# Shaping a nanobody against the U-box domain of human ubiquitin conjugation factor E4 B

Target U-box domain: DAPDEFRDPLMDTLMTDPVRLPSGTIMDRSIILRHLLNSPTDPFNRQTLTESMLEPVPELKEQIQAWMREKQNS

Starting nanobody: EVQLLESGGGLVQPGGSLRLSCAASGFTSNDVMMSWVRQAPGKGPEWVSGILIYNDDAYYAASVKGRFTISRDNSKNTLYLQMNSLRAEDTAVYYCARKYMINNRVYDDPRGQGTLVTVSS

Predicted structure:
């Protein structure tokens, strides 16, 4: 089972491309982009949100990928 | 304390339908999402579907999209999962879950006991 910090808070799936919202919440890019097609809001605090406000979190992405490689090899 | 009680599981033939229910003690203003998670024998948990409380936007795992429909009835504090075109691989214990937000942090409730769905001829 993946650590909580590696899972998307909306769909509870392992993130492949984590991004940070202005609120500080980290989500998987594919999930938040799909939400933005329906509503231009942060799904948790309802504040206005656009794709340009999302910031990649490459450090976390690497941590997740390293975790996945370790589990695959053990 | 919030409690989640799943029901509606049973034995059904492939291609059949079931409707699962999840009774909660109540939805609060802090609640952000209700979801269904399933766990097949010998496998880890799999997120199935979720619904945002404030606007009822629904989300589905690829494995169930087009076959399952999530909904809720706020007047009855009940979450539903309509499962159509069931397949053997849908066999699992199904749990409902709640996500809530306090101080911009998202928290999960513990899963309840679940309801067993068996798809078999």
């Amino acid at each position: 089972d993946a650590p909580d910090e590696f899972r998307d808070p909306l769909m509870d799936t392992l993130m492949t491309d984590p991004v940070r919202l202005p609120s500080g919440t980290i989500m998987d890019r594919s999930i938040i982009l799909r939400h933005l097609l329906n509503s231009p809001t942060d799904p948790f605090n309802r504040q206005t949100l656009t794709e340009s406000m999302l910031e990649p979190v490459p450090e976390l992405k690497e941590q997740i990928q390293a975790w996945m490689r370790e589990k695959q090899n053990s | 304390e919030v409690q989640l009680l799943e029901s509606g599981g049973g034995l059904v033939q492939p291609g059949g339908s079931l409707r699962l229910s999840c009774a909660a003690s109540g939805f609060t203003s802090n609640d952000v999402m209700m979801s269904w998670v399933r766990q097949a024998p010998g496998k880890g948990p799999e997120w199935v579907s979720g619904i945002l409380i404030y606007n009822d936007d629904a989300y589905y795992a690829a494995s169930v999209k087009g076959r399952f429909t999530i909904s809720r009835d706020n007047s009855k504090n009940t979450l539903y999962l309509q499962m159509n075109s069931l397949r053997a691989e849908d066999t699992a214990v199904y749990y409902c879950a709640r996500k809530y937000m306090i101080n911009n942090r998202v928290y999960d409730d513990p899963r309840g006991q679940g309801t067993l769905v068996t798809v078999s001829s």

The site consists mostly of target loops, spanning Pro9 to Asp12, Ser23 to Thr25, and Ser39 to Arg46, with His35 and Asn38 contributed by a helix. Residues are numbered sequentially along each chain, not by an antibody scheme.

All structures here are computed rather than measured, as is every verdict on whether a mutation helps binding, harms it or leaves it alone. Each variant is made from, and compared with, the best design so far, called the working design.

## 1. Tyr54Glu

Q: In the binder's CDR2, Tyr54 hydrogen-bonds to target Thr41 and rests against Pro43 and Arg46. What does Tyr54Glu do?

A: It is predicted to weaken binding and is dropped. No reliable binding orientation emerges. Glutamate could in principle pair with Arg46, but that apparently cannot replace the broad surface of a ring.

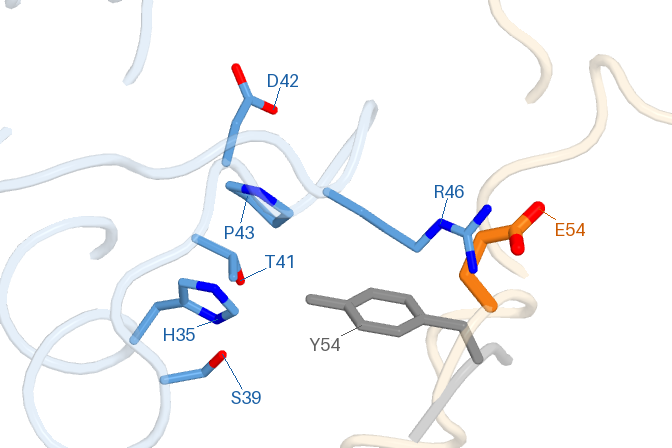
Tyr54Glu near target Thr41, Pro43 and Arg46, with the old side chain gray, the new one orange and target residues blue. Throughout, dashed lines are the polar contacts of just the one model drawn; some don't hold up in repeat predictions, and the text doesn't count them.

## 2. Met101Tyr + Asn103Gly

Q: In CDR3, Met101 lies against target Phe44, while Asn103 makes no lasting contact. How does Met101Tyr + Asn103Gly fare?

A: The modelled interaction gets stronger, and this becomes the working design. Tyr101 meets both Phe44 and Asn45 of the target, and Gly103 still has no steady partner. The ring's wider coverage is a plausible cause, but this variant cannot separate the two mutations.

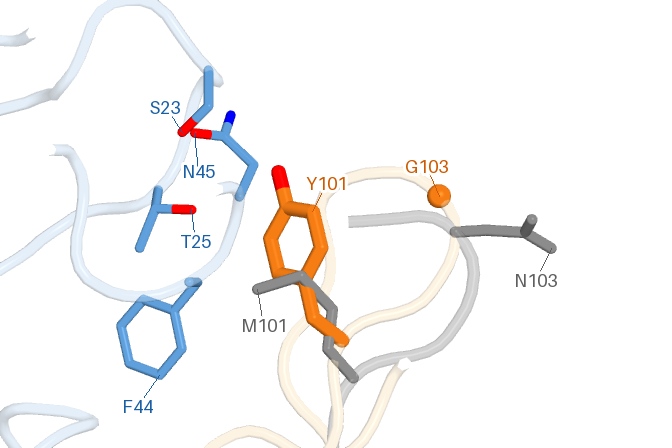
Met101Tyr + Asn103Gly with target Ser23, Thr25, Phe44 and Asn45.

## 3. Tyr54His

Q: Binder Tyr54 now leans on target Arg46. What follows from Tyr54His?

A: The variant is far inferior by the score, so tyrosine stays. The binder cannot be placed with confidence. Histidine's smaller, more polar ring may be a poor partner for arginine, though there are no contacts to explain so large a drop.

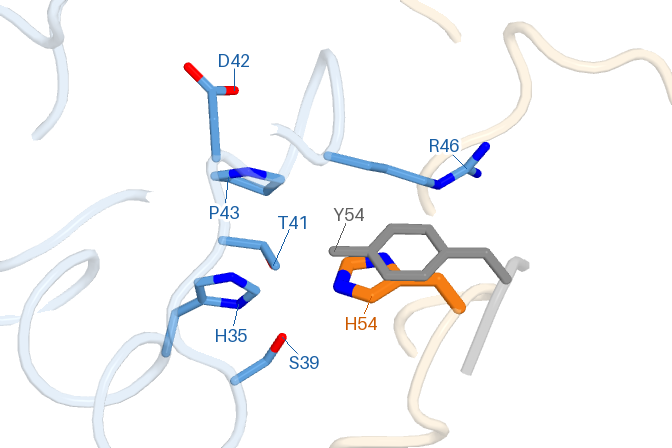
Tyr54His beside target Thr41, Pro43 and Arg46.

## 4. Asn104Pro

Q: Asn104 in CDR3 only grazes target Ser23 and Thr25. What is the effect of Asn104Pro?

A: It is predicted to stabilize the complex and is carried forward. Pro104 sits against target Gly24, and its backbone hydrogen-bonds to Thr25. Proline restricts backbone motion, so it may hold the loop in a shape that fits this strand.

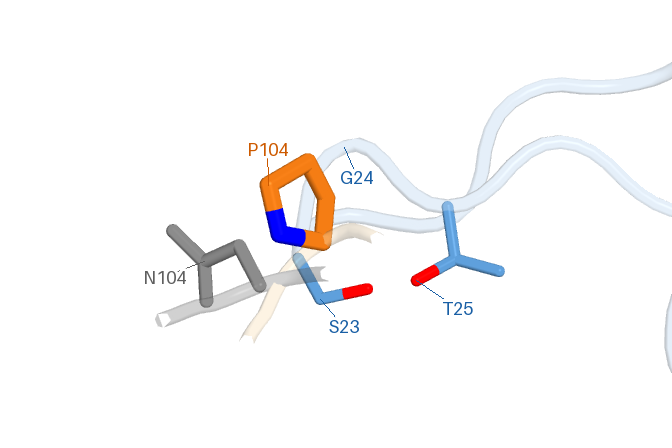
Asn104Pro alongside target Ser23, Gly24 and Thr25.

## 5. Asp57Met

Q: Asp57 in CDR2 makes marginal contact with target His35, Asn38 and Ser39. What happens with Asp57Met?

A: The variant is slightly superior by the score and becomes the working design. Met57 settles against His35 and Asn38. A longer, uncharged side chain probably covers this helix surface more easily than a short carboxylate that prefers water.

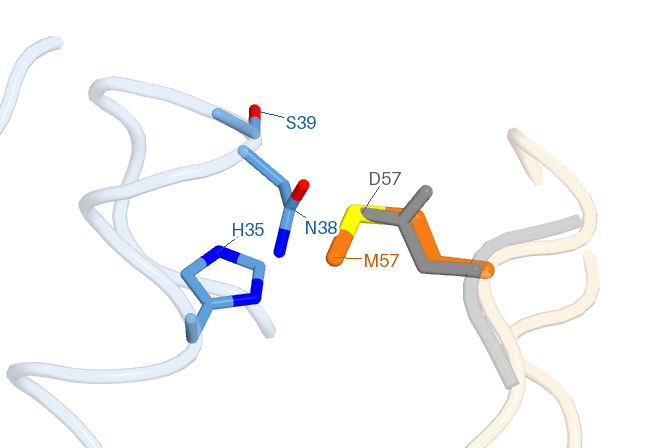
Asp57Met with target His35, Asn38 and Ser39.

## 6. Tyr101Thr + Pro104Ala

Q: Binder Tyr101 covers target Phe44 and Asn45, while binder Pro104 engages Gly24 and Thr25. What comes of Tyr101Thr + Pro104Ala?

A: The modelled interaction gets much weaker, and neither mutation is kept. Thr101 reaches only Phe44, whereas Ala104 retains proline's contacts. Target Asp12 loses its contact with binder Trp47 and its salt bridge to Lys99, though it also escapes the nearby negative charge of binder Asp108. Less surface and a looser loop may both contribute, and neither mutation can be blamed alone.

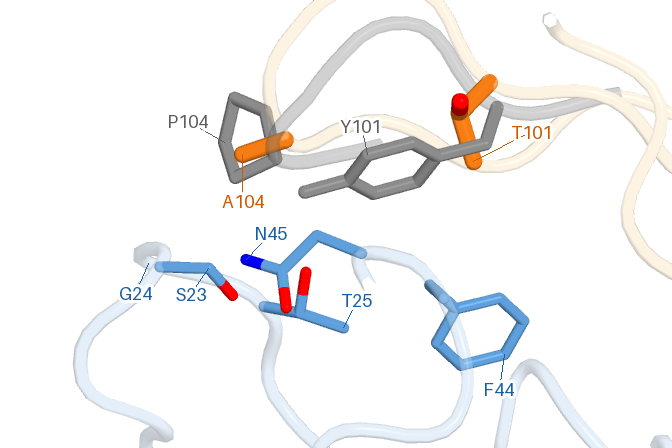
Tyr101Thr + Pro104Ala near target Gly24, Thr25, Phe44 and Asn45.

## 7. Tyr54Met

Q: In the working design, Tyr54 hydrogen-bonds to target Thr41 and lies along Arg46. How does Tyr54Met compare?

A: It is predicted to destabilize the complex and is set aside. Met54 touches Thr41, Pro43 and Arg46 without the hydrogen bond. Elsewhere, the backbone of binder Asp31 bonds to Arg46, binder Tyr101 trades target Asn45 for a bond to the Ser23 backbone, and binder Asp108 is no longer close to target Asp12. Despite the new contacts, a flexible chain seems a poor substitute for a flat ring.

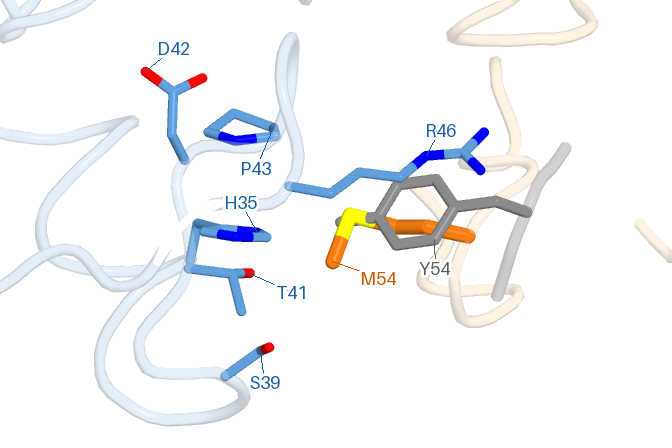
Tyr54Met next to target Thr41, Pro43 and Arg46.

## 8. Pro104Gly

Q: Binder Pro104 rests on target Gly24 and bonds through its backbone to Thr25. What does Pro104Gly do?

A: This mutation is predicted to weaken binding, so proline remains. Gly104 merely brushes Thr25, and binder Tyr101 loses target Asn45, although binder Lys99 gains contact with target Pro9. Glycine's flexibility probably loosens the loop, consistent with the earlier advantage of proline over asparagine.

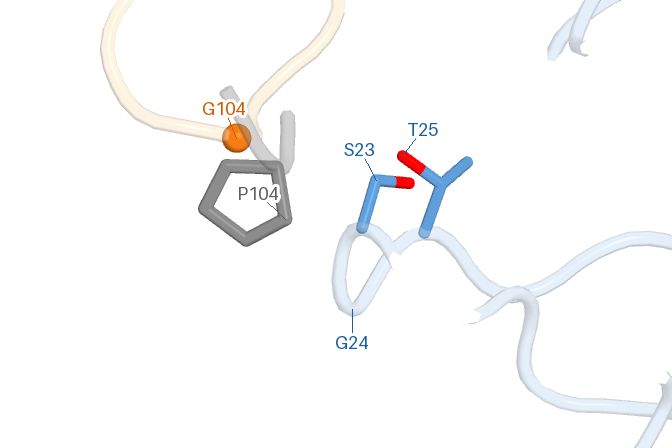
Pro104Gly beside target Ser23, Gly24 and Thr25.

## 9. Leu52Gln

Q: Leu52 in CDR2 lightly touches target Leu10, His35 and Pro43. How does Leu52Gln turn out?

A: By the score it is slightly inferior, and leucine is retained. Gln52 and binder Tyr54 both hydrogen-bond to the Pro43 backbone, while Tyr54 gives up its bond to target Thr41. The new bonds may not quite repay that loss and the cost of drawing an amide out of water.

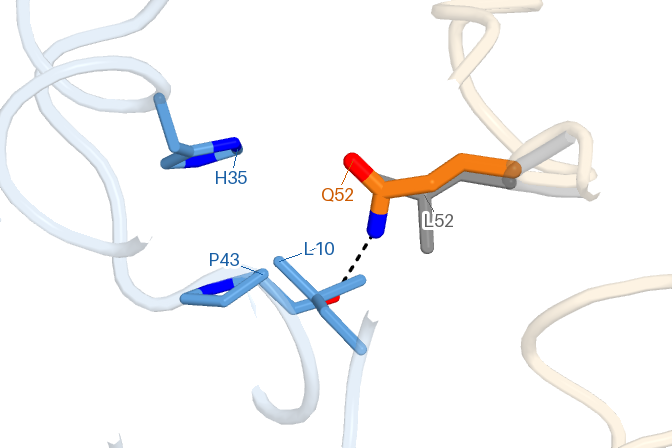
Leu52Gln with target Leu10, His35 and Pro43.

## 10. Tyr59Ile

Q: Tyr59 in CDR2 presses against target Leu10 and hydrogen-bonds to His35. What results from Tyr59Ile?

A: It is predicted to destabilize the complex greatly and is discarded. The model finds no dependable arrangement of the partners. Isoleucine is hydrophobic, but it lacks the hydroxyl and probably the reach needed to engage both target residues.

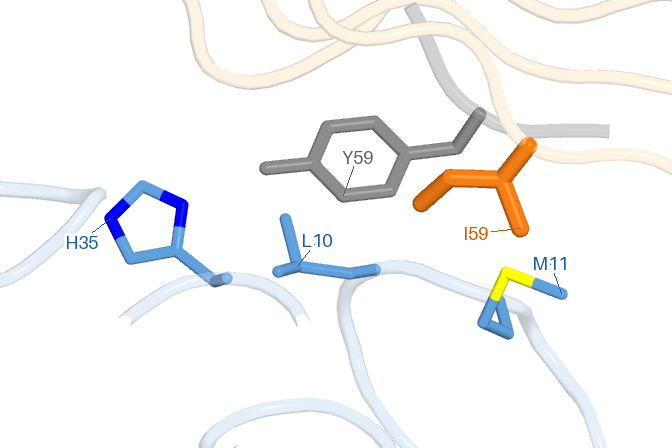
Tyr59Ile near target Leu10, Met11 and His35.

## 11. Tyr54Phe

Q: Binder Tyr54 contacts target Arg46 and hydrogen-bonds to Thr41. What happens when Tyr54Phe removes its hydroxyl?

A: Predicted binding is about the same, and the working design keeps tyrosine. Phe54 lies against target Pro43 and Arg46, with no bond to Thr41. Taken with glutamate, histidine and methionine, this suggests that the six-membered aromatic ring matters more than the hydrogen bond.

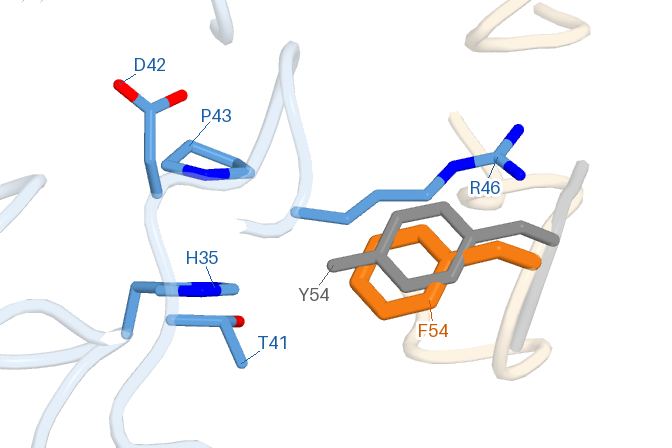
Tyr54Phe alongside target Thr41, Pro43 and Arg46.

## 12. Tyr101Phe

Q: Binder Tyr101 sits against target Phe44 and Asn45. How does Tyr101Phe fare?

A: The two are roughly level by the score, so tyrosine stays. Phe101 preserves both contacts, although binder Trp47 loses touch with target Asp12. The hydroxyl appears dispensable here too.

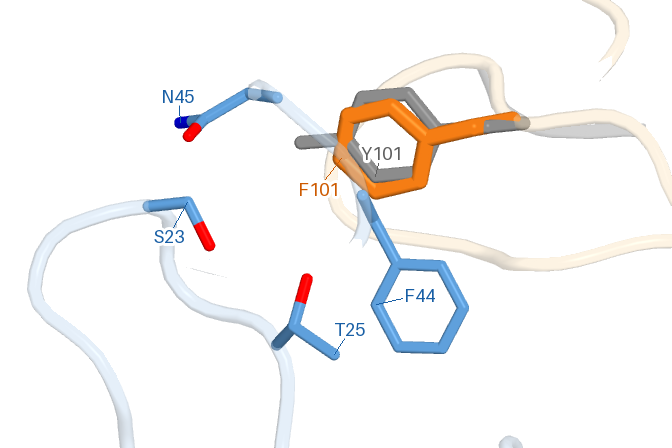
Tyr101Phe with target Phe44 and Asn45.

## 13. Tyr101Leu

Q: Tyr101Leu puts a branched aliphatic group where the binder's ring meets target Phe44 and Asn45. What is its effect?

A: The modelled interaction gets weaker, and the mutation is dropped. Leu101 still touches both residues, and binder Tyr59 adds close contact with target His35, so the contacts alone do not explain the loss. A flat aromatic face may fit Phe44 better than leucine does.

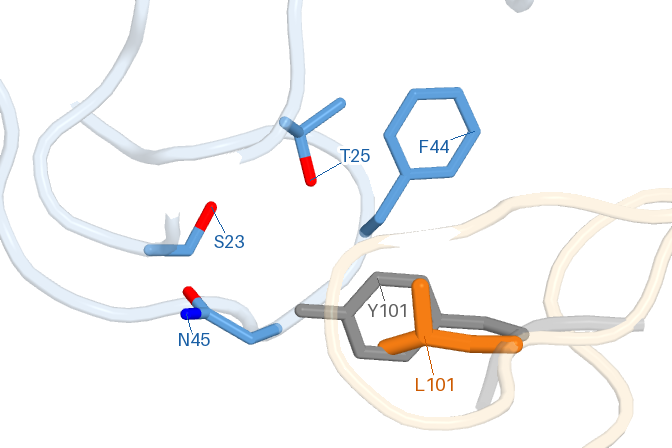
Tyr101Leu beside target Phe44 and Asn45.

## 14. Tyr59Ala

Q: Binder Tyr59 bridges target Leu10 and His35. What follows from Tyr59Ala?

A: It is predicted to weaken binding sharply and is not adopted. The binder's placement becomes uncertain. A methyl group presumably cannot span the two target residues, though neither this variant nor isoleucine separates the value of the ring from that of its hydroxyl.

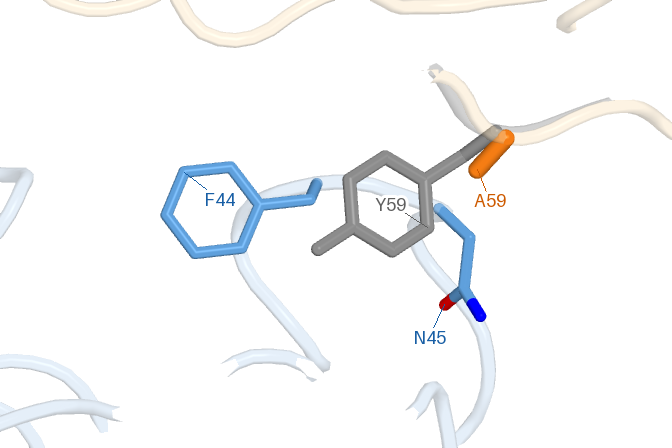
Tyr59Ala, with the old binder superimposed on the new pose and target Phe44 and Asn45 drawn.

## 15. Met57Tyr

Q: Binder Met57 lies across target His35 and Asn38. What does Met57Tyr do?

A: The modelled interaction is essentially unchanged, and methionine stays. Tyr57 contacts target Asn38 and Ser39 and hydrogen-bonds to the Asn38 backbone. Binder Tyr59 gains close contact with His35, while binder Tyr54 loses its bond to target Thr41. These gains and losses may roughly cancel.

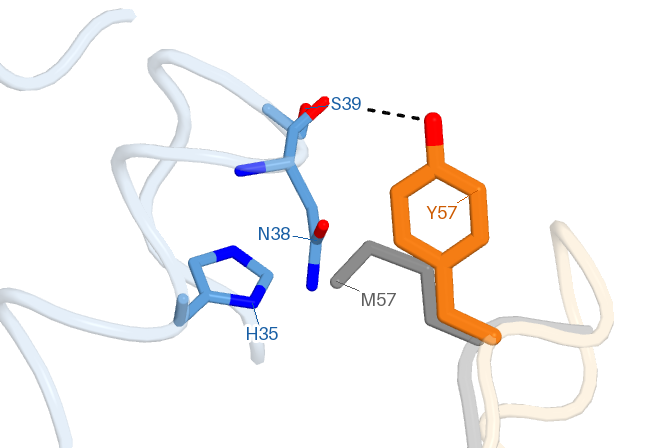
Met57Tyr near target His35, Asn38 and Ser39.

## The final design

The best design overall comes from variant 5: EVQLLESGGGLVQPGGSLRLSCAASGFTSNDVMMSWVRQAPGKGPEWVSGILIYNDMAYYAASVKGRFTISRDNSKNTLYLQMNSLRAEDTAVYYCARKYYIGPRVYDDPRGQGTLVTVSS

It carries Asp57Met + Met101Tyr + Asn103Gly + Asn104Pro and is far superior to the starting nanobody by the score. Its interface is predicted with moderate confidence.

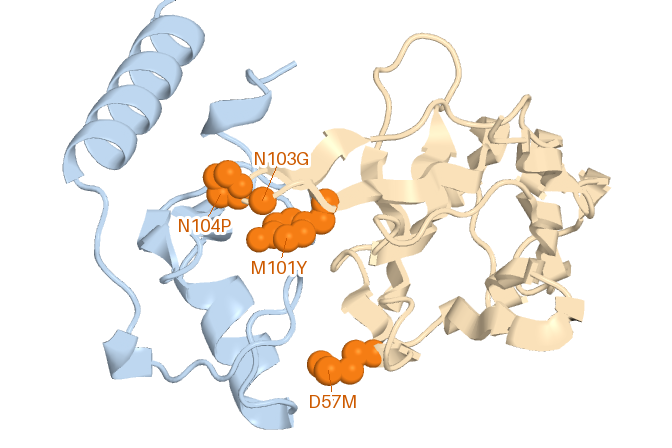
The whole final complex, with the target pale blue, the binder pale orange and side chains that differ from the start as orange spheres.

## What this target wants from a binder

The predictions favor aromatic side chains at three binder positions. Position 59 prefers tyrosine, linking target Leu10 and His35. Position 54, against target Arg46, and position 101, against target Phe44 and Asn45, each accept tyrosine or phenylalanine. Proline is favored at 104, beside target Gly24 and Thr25. At 57, facing the target helix, methionine offers a slight predicted gain over aspartate, and tyrosine does about as well.

Around these positions, binder Val32, Met33, Trp47 and Val106 cover the target's hydrophobic Pro9, Leu10, Met11 and Phe44, and binder Lys99 pairs with target Asp12. None of these binder residues is varied, so their importance is inferred only from the modelled structure.

The predictions argue against isoleucine or alanine at 59, glutamate, histidine or methionine at 54, leucine at 101, glycine at 104, the pair Tyr101Thr + Pro104Ala and, mildly, glutamine at 52. Overall, they favor well-placed rings and a restrained CDR3 over simply adding hydrogen bonds.